Designing a minibinder for the small subunit of ethanolamine ammonia-lyase

On the small subunit of bacterial ethanolamine ammonia-lyase, the binder covers several helices and the loops and strands beside them, a surface where hydrophobic side chains mingle with arginines. All structures and binding outcomes here are computed from models of the complex, not measured.

Target sequence: MTGPESASGTTPTQQPAATSAPTGSGGSSGDLAASPARIALERRVRAVTPARLFLGRSGTSYRTADQLALRADHAAAQDAVHAALDLETGPLAPLVDSLGLFAVDSAAADRATYLRRPDLGRALSAEARDEVARRCPPAADLQVVIGDGLSVAAVDAQVPALLPALLDAAREAGWSAGQVFAVRNARVGLLNEIGELLDPGVVVLLIGERPGLVTAQSLSAYLAWRPRPGHTDADRNLISNIHPRGVDAPSAVARVLSLATAMRAAGTSGVLVKEDLGPAALGS

Starting binder: SDEELEEMLEELEKLFEEAYKTKDFEKAWEKFNEILDKHSKEFEDIALYMLMEFISHFPSYWL

In silico complex, binder last:
């Protein structure tokens, strides 16, 4: 269990934000102590903003209180937007030695470009294509790839336990597994180029799904059968909410393999392929 | 300024409500870029964070 537990005890301190922002653009967060009341306010504002969009009609909650919370969140927002996978010292570092994990870049040069140019996050950089082609054997039954997506924190939290377990389970089921790698500034559509480049049976992309400052650090698994340029989300299957209080790692592993097996049997993926969830699910 | 930030947030809110309703994310992206270009760069990280939160509810359209 990594949960750098406690807790949101990792809530921003002045030191990290001030160190990474020499111009003081996030300075307002350091002006107030991180009291329980301020933390609760920040959580209320963030929880309301996304929920308001999905409840349809909502009030104008971005007035004075929201402005104060957003100023307090500016340094945290800056950190969340610019976080990067760290295979040297971060939680994925052990997987470099144990699994040969390596990291490459998408065609999106930085996080702002990633968010504003979706097409660039759906392609590997030229250097990444070369490195992946050199290091990853083609035509594996299962190719697992890690993407930061919207949350490096979710990747750091879930992948260290999930990835080894998934690879072990695939091998026990008789599947050959390709050389795993991670992509920085990755979008789901990257699956198509990986399918073209390595020609695996099933690609599994483990990708961070939520950039919440106080929300669950949840991961998605996107699966596709022989993905190719032109494929869309209609050609993919999704397991979302992967974290200990949602779909935990053993459950995610079982569901990934169930979907991958169904995809191979059907020769396709997407809306025509469903998980076998047993009698309680009644075949949905 | 605080007034400019509030203005930008209101514009983003309307954009996200329209995108939620219409599911026309190509148009939404164009409008998002227009809003960013219109306002001070000091607010860009807040706007990008809000975009990240919004698209996390529609991964099939933005991922």
């Amino acid at each position: 269990m990594t949960g750098p537990e406690s807790a949101s005890g990792t809530t921003p301190t002045q030191q990290p934000a001030a160190t990474s922002a020499p111009t003081g653009s996030g300075g307002s967060s350091g002006d107030l102590a991180a009291s329980p009341a301020r933390i609760a306010l920040e959580r209320r504002v963030r929880a309301v903003t996304p929920a308001r969009l999905f409840l349809g009609r909502s009030g104008t909650s971005y007035r004075t209180a929201d402005q104060l919370a957003l100023r307090a969140d500016h340094a945290a927002a800056q950190d969340a937007v610019h976080a990067a996978l760290d295979l040297e010292t971060g939680p994925l570092a052990p997987l470099v030695d144990s699994l040969g994990l390596f990291a490459v870049d998408s065609a999106a040069a930085d996080r702002a470009t990633y968010l504003r140019r979706p097409d660039l996050g759906r392609a590997l950089s030229a250097e990444a294509r070369d490195e992946v082609a050199r290091r990853c054997p083609p035509a594996a039954d299962l190719q697992v790839v890690i993407g930061d997506g919207l949350s490096v924190a979710a990747v750091d939290a879930q992948v260290p336990a999930l990835l080894p377990a998934l690879l072990d389970a695939a091998r026990e089921a008789g599947w050959s597994a390709g050389q795993v790698f991670a992509v920085r500034n990755a979008r789901v559509g990257l699956l198509n180029e990986i399918g073209e480049l390595l020609d695996p049976g099933v690609v599994v992309l483990l990708i961070g799904e939520r950039p919440g400052l106080v929300t669950a650090q949840s991961l998605s698994a996107y699966l596709a059968w022989r993905p190719r340029p032109g494929h869309t989300d209609a050609d993919r299957n999704l397991i979302s909410n992967i974290h200990p209080r949602g779909v935990d790692a053993p459950s995610a592993v079982a569901r990934v393999l169930s979907l991958a097996t169904a995809m191979r049997a059907a020769g396709t993926s997407g809306v025509l392929v469903k998980e076998d969830l047993g009698p309680a699910a009644l075949g949905s | 300024s605080d007034e400019e930030l509030e203005e930008m947030l209101e514009e983003l809110e309307k954009l996200f409500e329209e995108a939620y309703k219409t599911k026309d994310f190509e148009k939404a992206w164009e409008k998002f870029n227009e809003i960013l270009d219109k306002h001070s760069k000091e607010f860009e990280d807040i706007a990008l964070y809000m975009l990240m939160e919004f698209i996390s509810h529609f991964p099939s359209y933005w991922l």

The binder has three helices and a short tail. Each design adds substitutions to the current lead, initially the starting binder, and is compared with it. Because substitutions arrive in pairs, neither partner can take sole credit or blame.

What happens with L48A in the binder's third helix and L63I at its tip?

Result: Computed binding goes down, and the model cannot place the binder reliably. L48 originally rests against target V81, A112 and L115, which alanine may be too short to reach. L63 meets target L150 and V188 and forms backbone hydrogen bonds with V188 and G189, an arrangement that isoleucine's different branching could disturb.

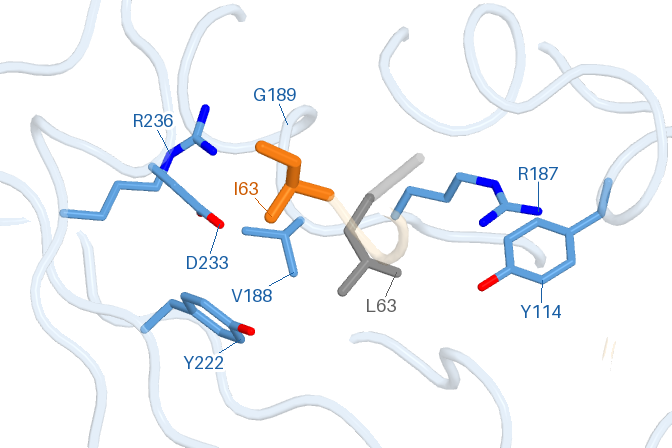
L63I near target R187, V188 and G189, with the old side chain gray, the new one orange and target residues blue. In every panel, a dashed line is a polar contact in that particular model; a bond that most other predictions lack is treated as absent in the text.

How does the binder respond to Y20V in the first helix together with L48P?

Result: It is less likely to bind, by the model, and its position is uncertain. Valine removes the ring that lay against target F54. Proline replaces the well-connected L48 and, lacking a backbone NH, probably strains the helix.

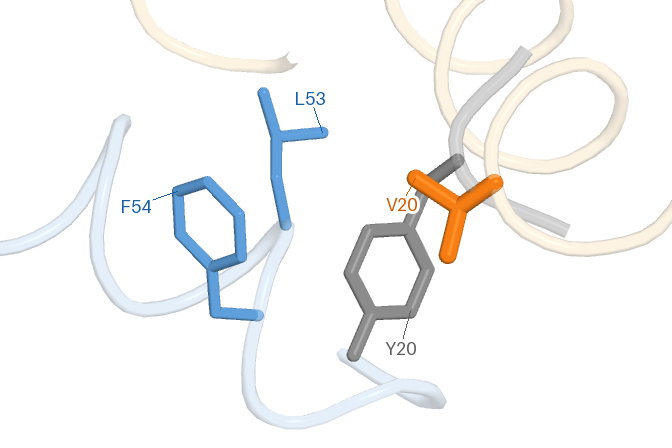
Y20V, overlaid on the lead's pose, beside target L53 and F54.

What about F16P and Y20H, both in the first helix?

Result: The modelled interface deteriorates, with no dependable pose. F16 has no lasting contact with the target, so any harm from proline probably comes through the binder's fold. Histidine keeps a ring at position 20 but offers target F54 a smaller, more polar partner.

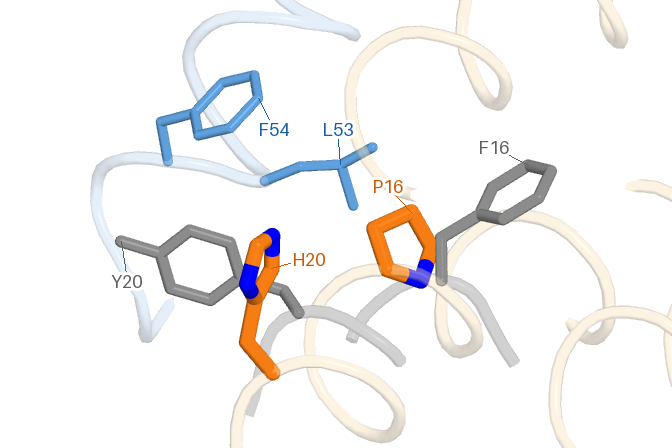
Y20H and F16P, overlaid on the lead's pose, with target L53 and F54.

Does it help to combine E13K in the first helix with P59L in the tail?

Result: No, computed binding falls and the pose is unresolved. E13 only grazes target R52 and its neighbors, and P59 only brushes target Y222 and D233. Lysine might be repelled by the arginine, and losing proline might loosen the tail.

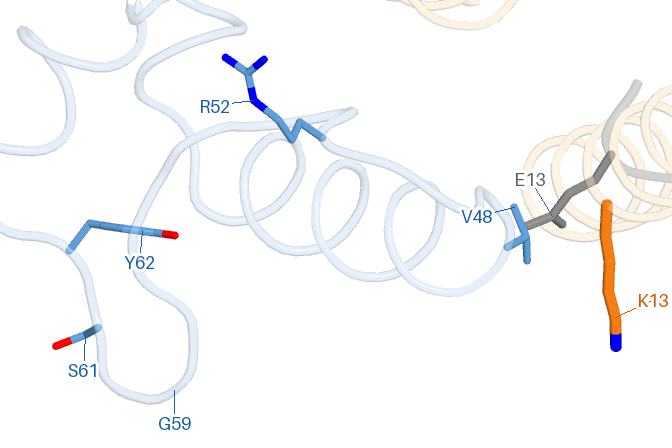
E13K near target R52, S61 and Y62.

Where does E13T lead when paired with E42Y in the third helix?

Result: The model finds binding less likely and settles on no clear placement. Binder E42 has just a glancing contact with target H74, and E13 is similarly peripheral, so contacts explain little. Removing two negative charges may be unhelpful beside an arginine-rich surface.

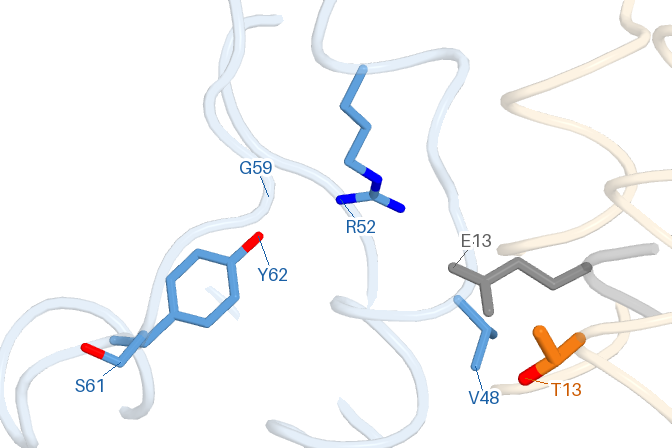
E13T with target R52, S61 and Y62.

How do E53T in the third helix and L63F fare?

Result: The modelled interface gets worse, and the pose is again in doubt. E53 only skims target P50, P211 and G212. L63 is more closely engaged, and a rigid ring may fit poorly where leucine meets target L150 and V188.

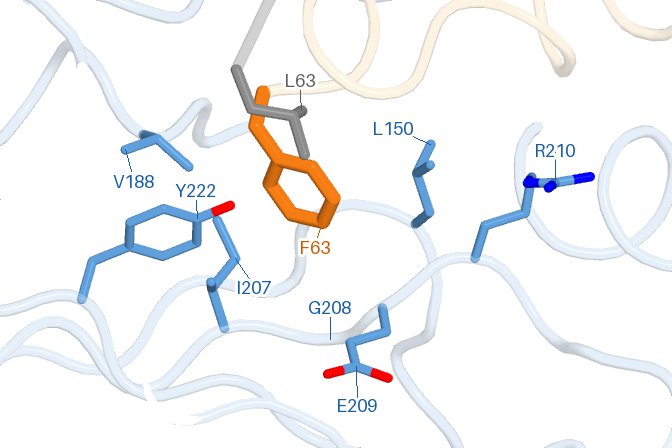
L63F among target L150, V188, I207 and Y222.

What follows from E42L and P59I?

Result: Computed binding drops, without a trustworthy pose. Neither original residue makes much contact. Both designs that replace P59 fall behind, which would fit proline shaping the tail, though each also removes a glutamate.

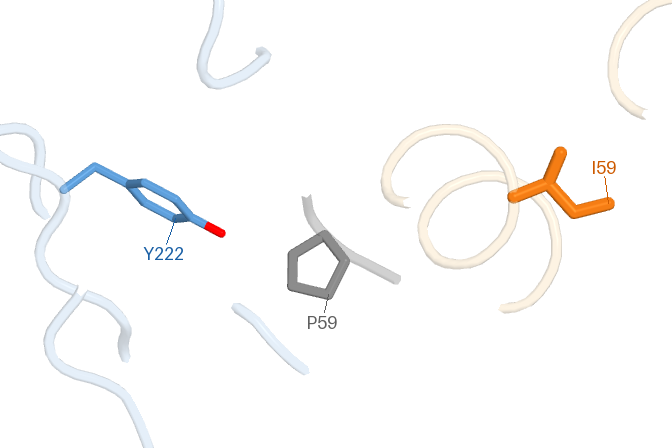
P59I, overlaid on the lead's pose, next to target Y222.

What is the effect of W29M in the second helix with E53V?

Result: The modelled interface improves greatly, and this design becomes the current lead. M29 keeps tryptophan's contacts with target R116 and P118 but gives up L115, while V53 only brushes target P211. The binder shifts, and its N33 now lies against target R116 with additional hydrogen bonds involving the backbone. Meanwhile, binder E6, L9 and H57 lose contacts with target Q67, L70 and P50, respectively. The slimmer methionine may let the second helix settle around R116, and valine may suit its nonpolar surroundings better than glutamate.

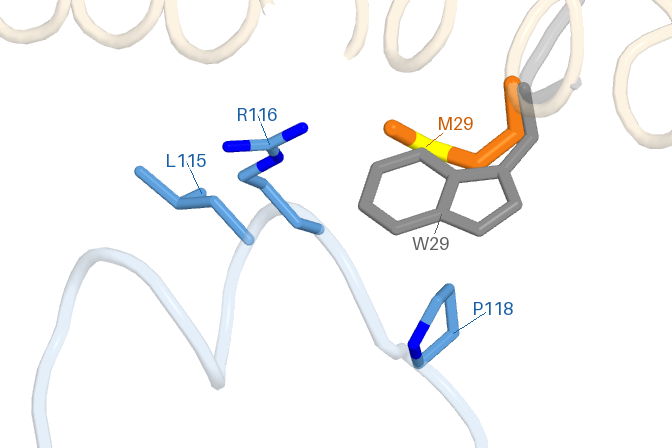
W29M with target L115, R116 and P118, the previous binder overlaid on the new pose.

Building on M29 and V53, what do E44D and Y49M in the third helix do?

Result: Computed binding declines, and the binder adopts a different pose. E44 forms a salt bridge with target R116, whereas aspartate, one carbon shorter, hardly reaches it. Position 49 exchanges tyrosine's contact with target A80 for methionine's with V45. Keeping a charge may not be enough if the reach changes.

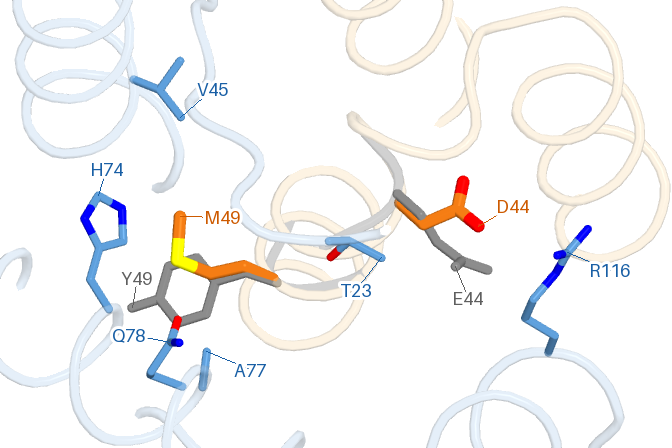
Y49M and E44D with target V45, A77 and R116, the previous binder overlaid on the new pose.

Is anything gained from F32L in the second helix and L48F?

Result: No, the design is far less likely to bind, by the model. Position 32 loses its faint contact with target R116. F48 still meets target A112, L115 and R116, but no longer V81. The binder moves, making new contacts with target L41, R57 and H74, while binder D45 leaves target Q78 and H82 and binder I46 leaves H74. The larger ring may pry this end of the helix away.

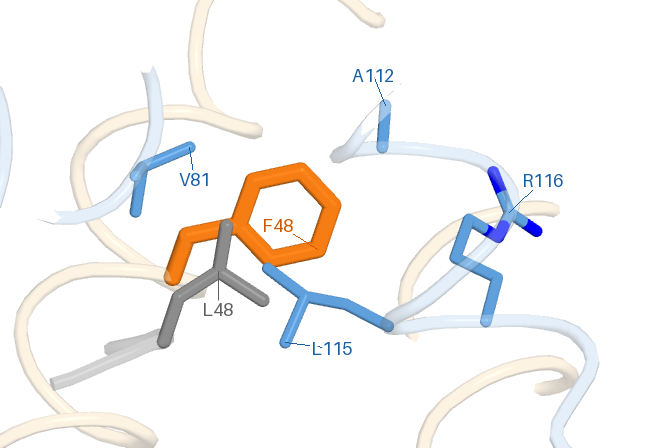
L48F beside target V81, A112, L115 and R116.

How do Y49W and V53Y, one helical turn apart, change things?

Result: The modelled interface deteriorates. W49 lies against target H74 and A77 instead of A80, and Y53 only grazes target A51. As the pose shifts, binder N33 loses a backbone hydrogen bond to target R116, and binder D45 and I46 lose their packing against target Q78 and H74. These two large rings may be too bulky to seat the helix.

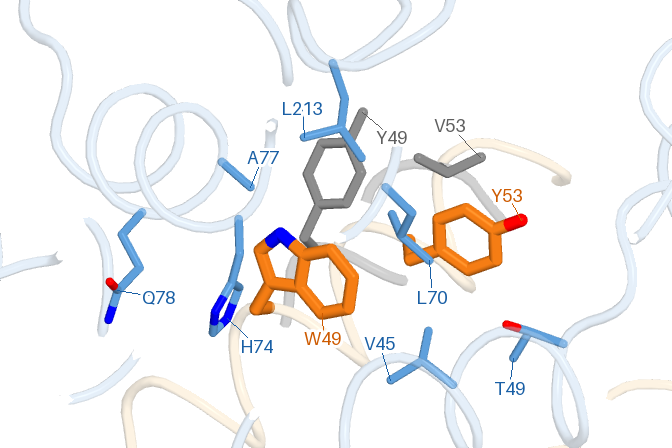
Y49W and V53Y near target V45, H74 and A77.

What comes of E6K and E10H in the first helix?

Result: Computed binding stays about level, and the current lead is kept. Neither glutamate holds a persistent contact in the lead. After a shift in pose, K6 touches target F54 and H10 remains unengaged. This stretch seems tolerant of changes in charge.

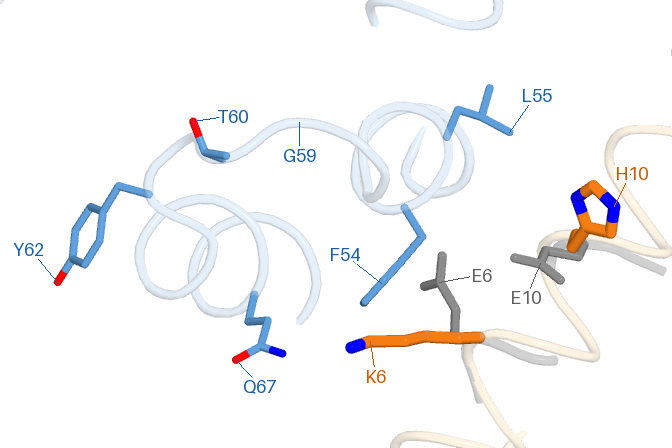
E6K and E10H with target F54, Y62 and Q67.

How does Y49F perform alongside Y61R in the tail?

Result: Computed binding goes up, making this the current lead. Where tyrosine touched target A80, phenylalanine nestles among target L41, E42, V45, A77 and A80. Shedding the hydroxyl plausibly lets the ring enter this largely nonpolar patch. Position 61 has no stable contact before or after, though it could act indirectly. The shifted pose brings binder P59 against target E209 and binder W62 against target Y114 and L115, while binder M52 leaves target P211.

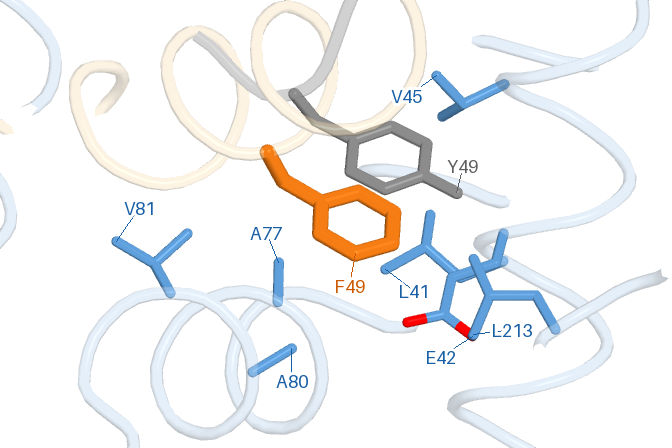
Y49F among target L41, E42, V45, A77 and A80.

With F49 and R61 also carried forward, what do L36I and D45P bring?

Result: Binding becomes less likely in the model. I36 contacts target R116 just as leucine did. P45 touches target H74 and Q78, but its side chain cannot make aspartate's hydrogen bond to H82. That loss may outweigh the added packing, which includes binder L63 against target E209.

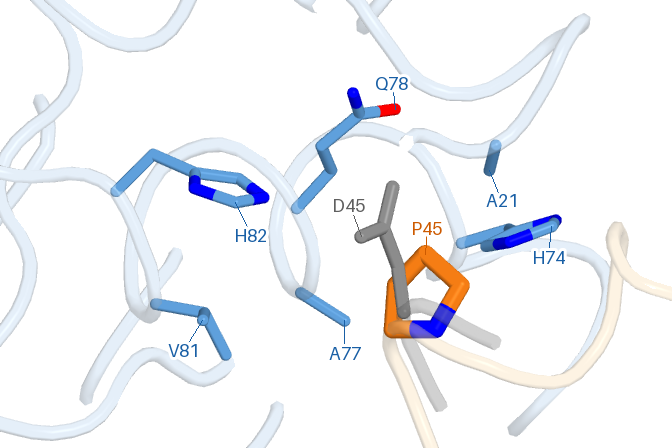
D45P near target H74, Q78 and H82.

What happens when D37L in the second helix accompanies V53M?

Result: The modelled interface deteriorates sharply. D37 has a salt bridge to target R116 in the lead, and leucine makes no lasting contact. M53 keeps valine's contact with target V45 but trades R46 for P211. The pose moves, costing binder N33 a backbone hydrogen bond to R116 and separating binder P59 and W62 from target E209 and L115. New contacts by binder M52 and L63 apparently cannot offset the looser hold on R116.

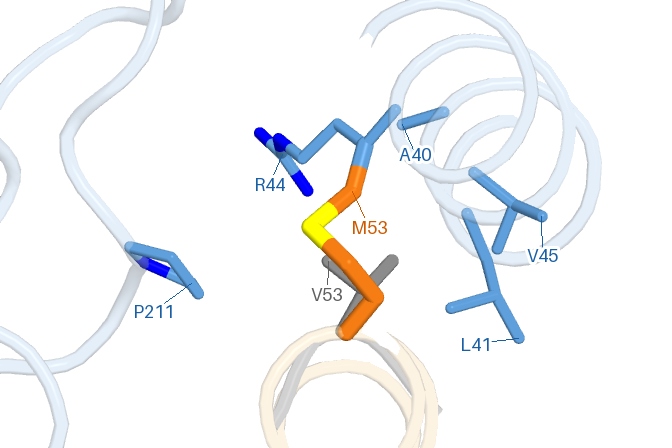
V53M with target L41, V45 and P211, the previous binder overlaid on the new pose.

And what of E6Y combined with S60L in the tail?

Result: Computed binding decreases. E6 only skirts target R63 and Q67, while tyrosine lies against target Y62 and L70. However, leucine loses serine's light contacts with target Y222, D233 and L238, and binder P59 parts from target E209. Disturbing the tail may cost more than the new ring contributes.

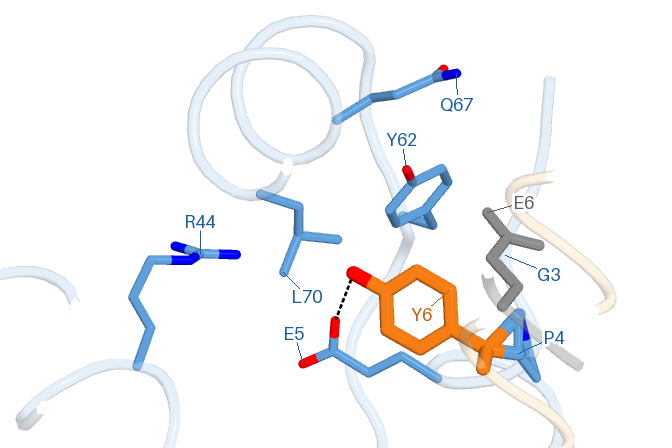
E6Y near target Y62, Q67 and L70.

The best design overall carries W29M, Y49F, E53V and Y61R. It is far more likely to bind than the starting binder, by the model, and its interface is predicted with confidence.

Final binder: SDEELEEMLEELEKLFEEAYKTKDFEKAMEKFNEILDKHSKEFEDIALFMLMVFISHFPSRWL

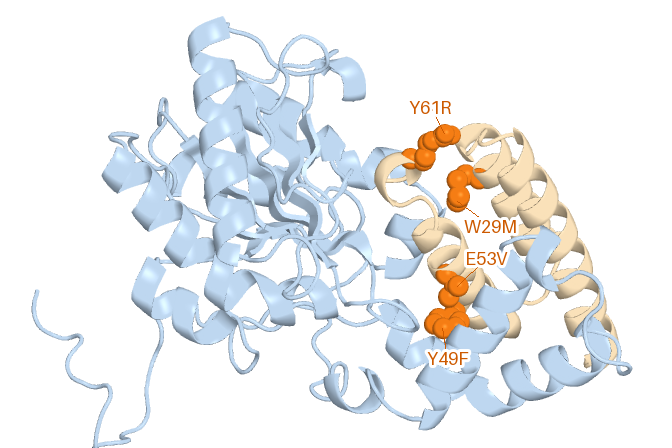
The whole final complex, with the target pale blue, the binder pale orange and side chains that differ from the start as orange spheres.

The predictions favor a binder that surrounds target R116, with acidic D37 and E44 forming salt bridges, N33 supplying hydrogen bonds, and M29 and L36 providing nonpolar contact. Along the binder's third helix, they favor aspartate at 45 for target H82, leucine at 48 for target V81, A112 and L115, phenylalanine at 49 for the patch around target V45, A77 and A80, and a compact valine at 53. In the tail, they favor keeping P59 and S60, with W62 and L63 covering target L150 and hydrogen bonding through their backbones to target R187 and V188.

Since every substitution has a partner, the cautions are inferences. The models argue against adding prolines to the helices, shortening or removing the acids around target R116, resizing binder L48, replacing L63 and putting bulkier residues at binder positions 49 and 53. Extra hydrophobic contact appears to be a poor trade when it displaces the polar anchors.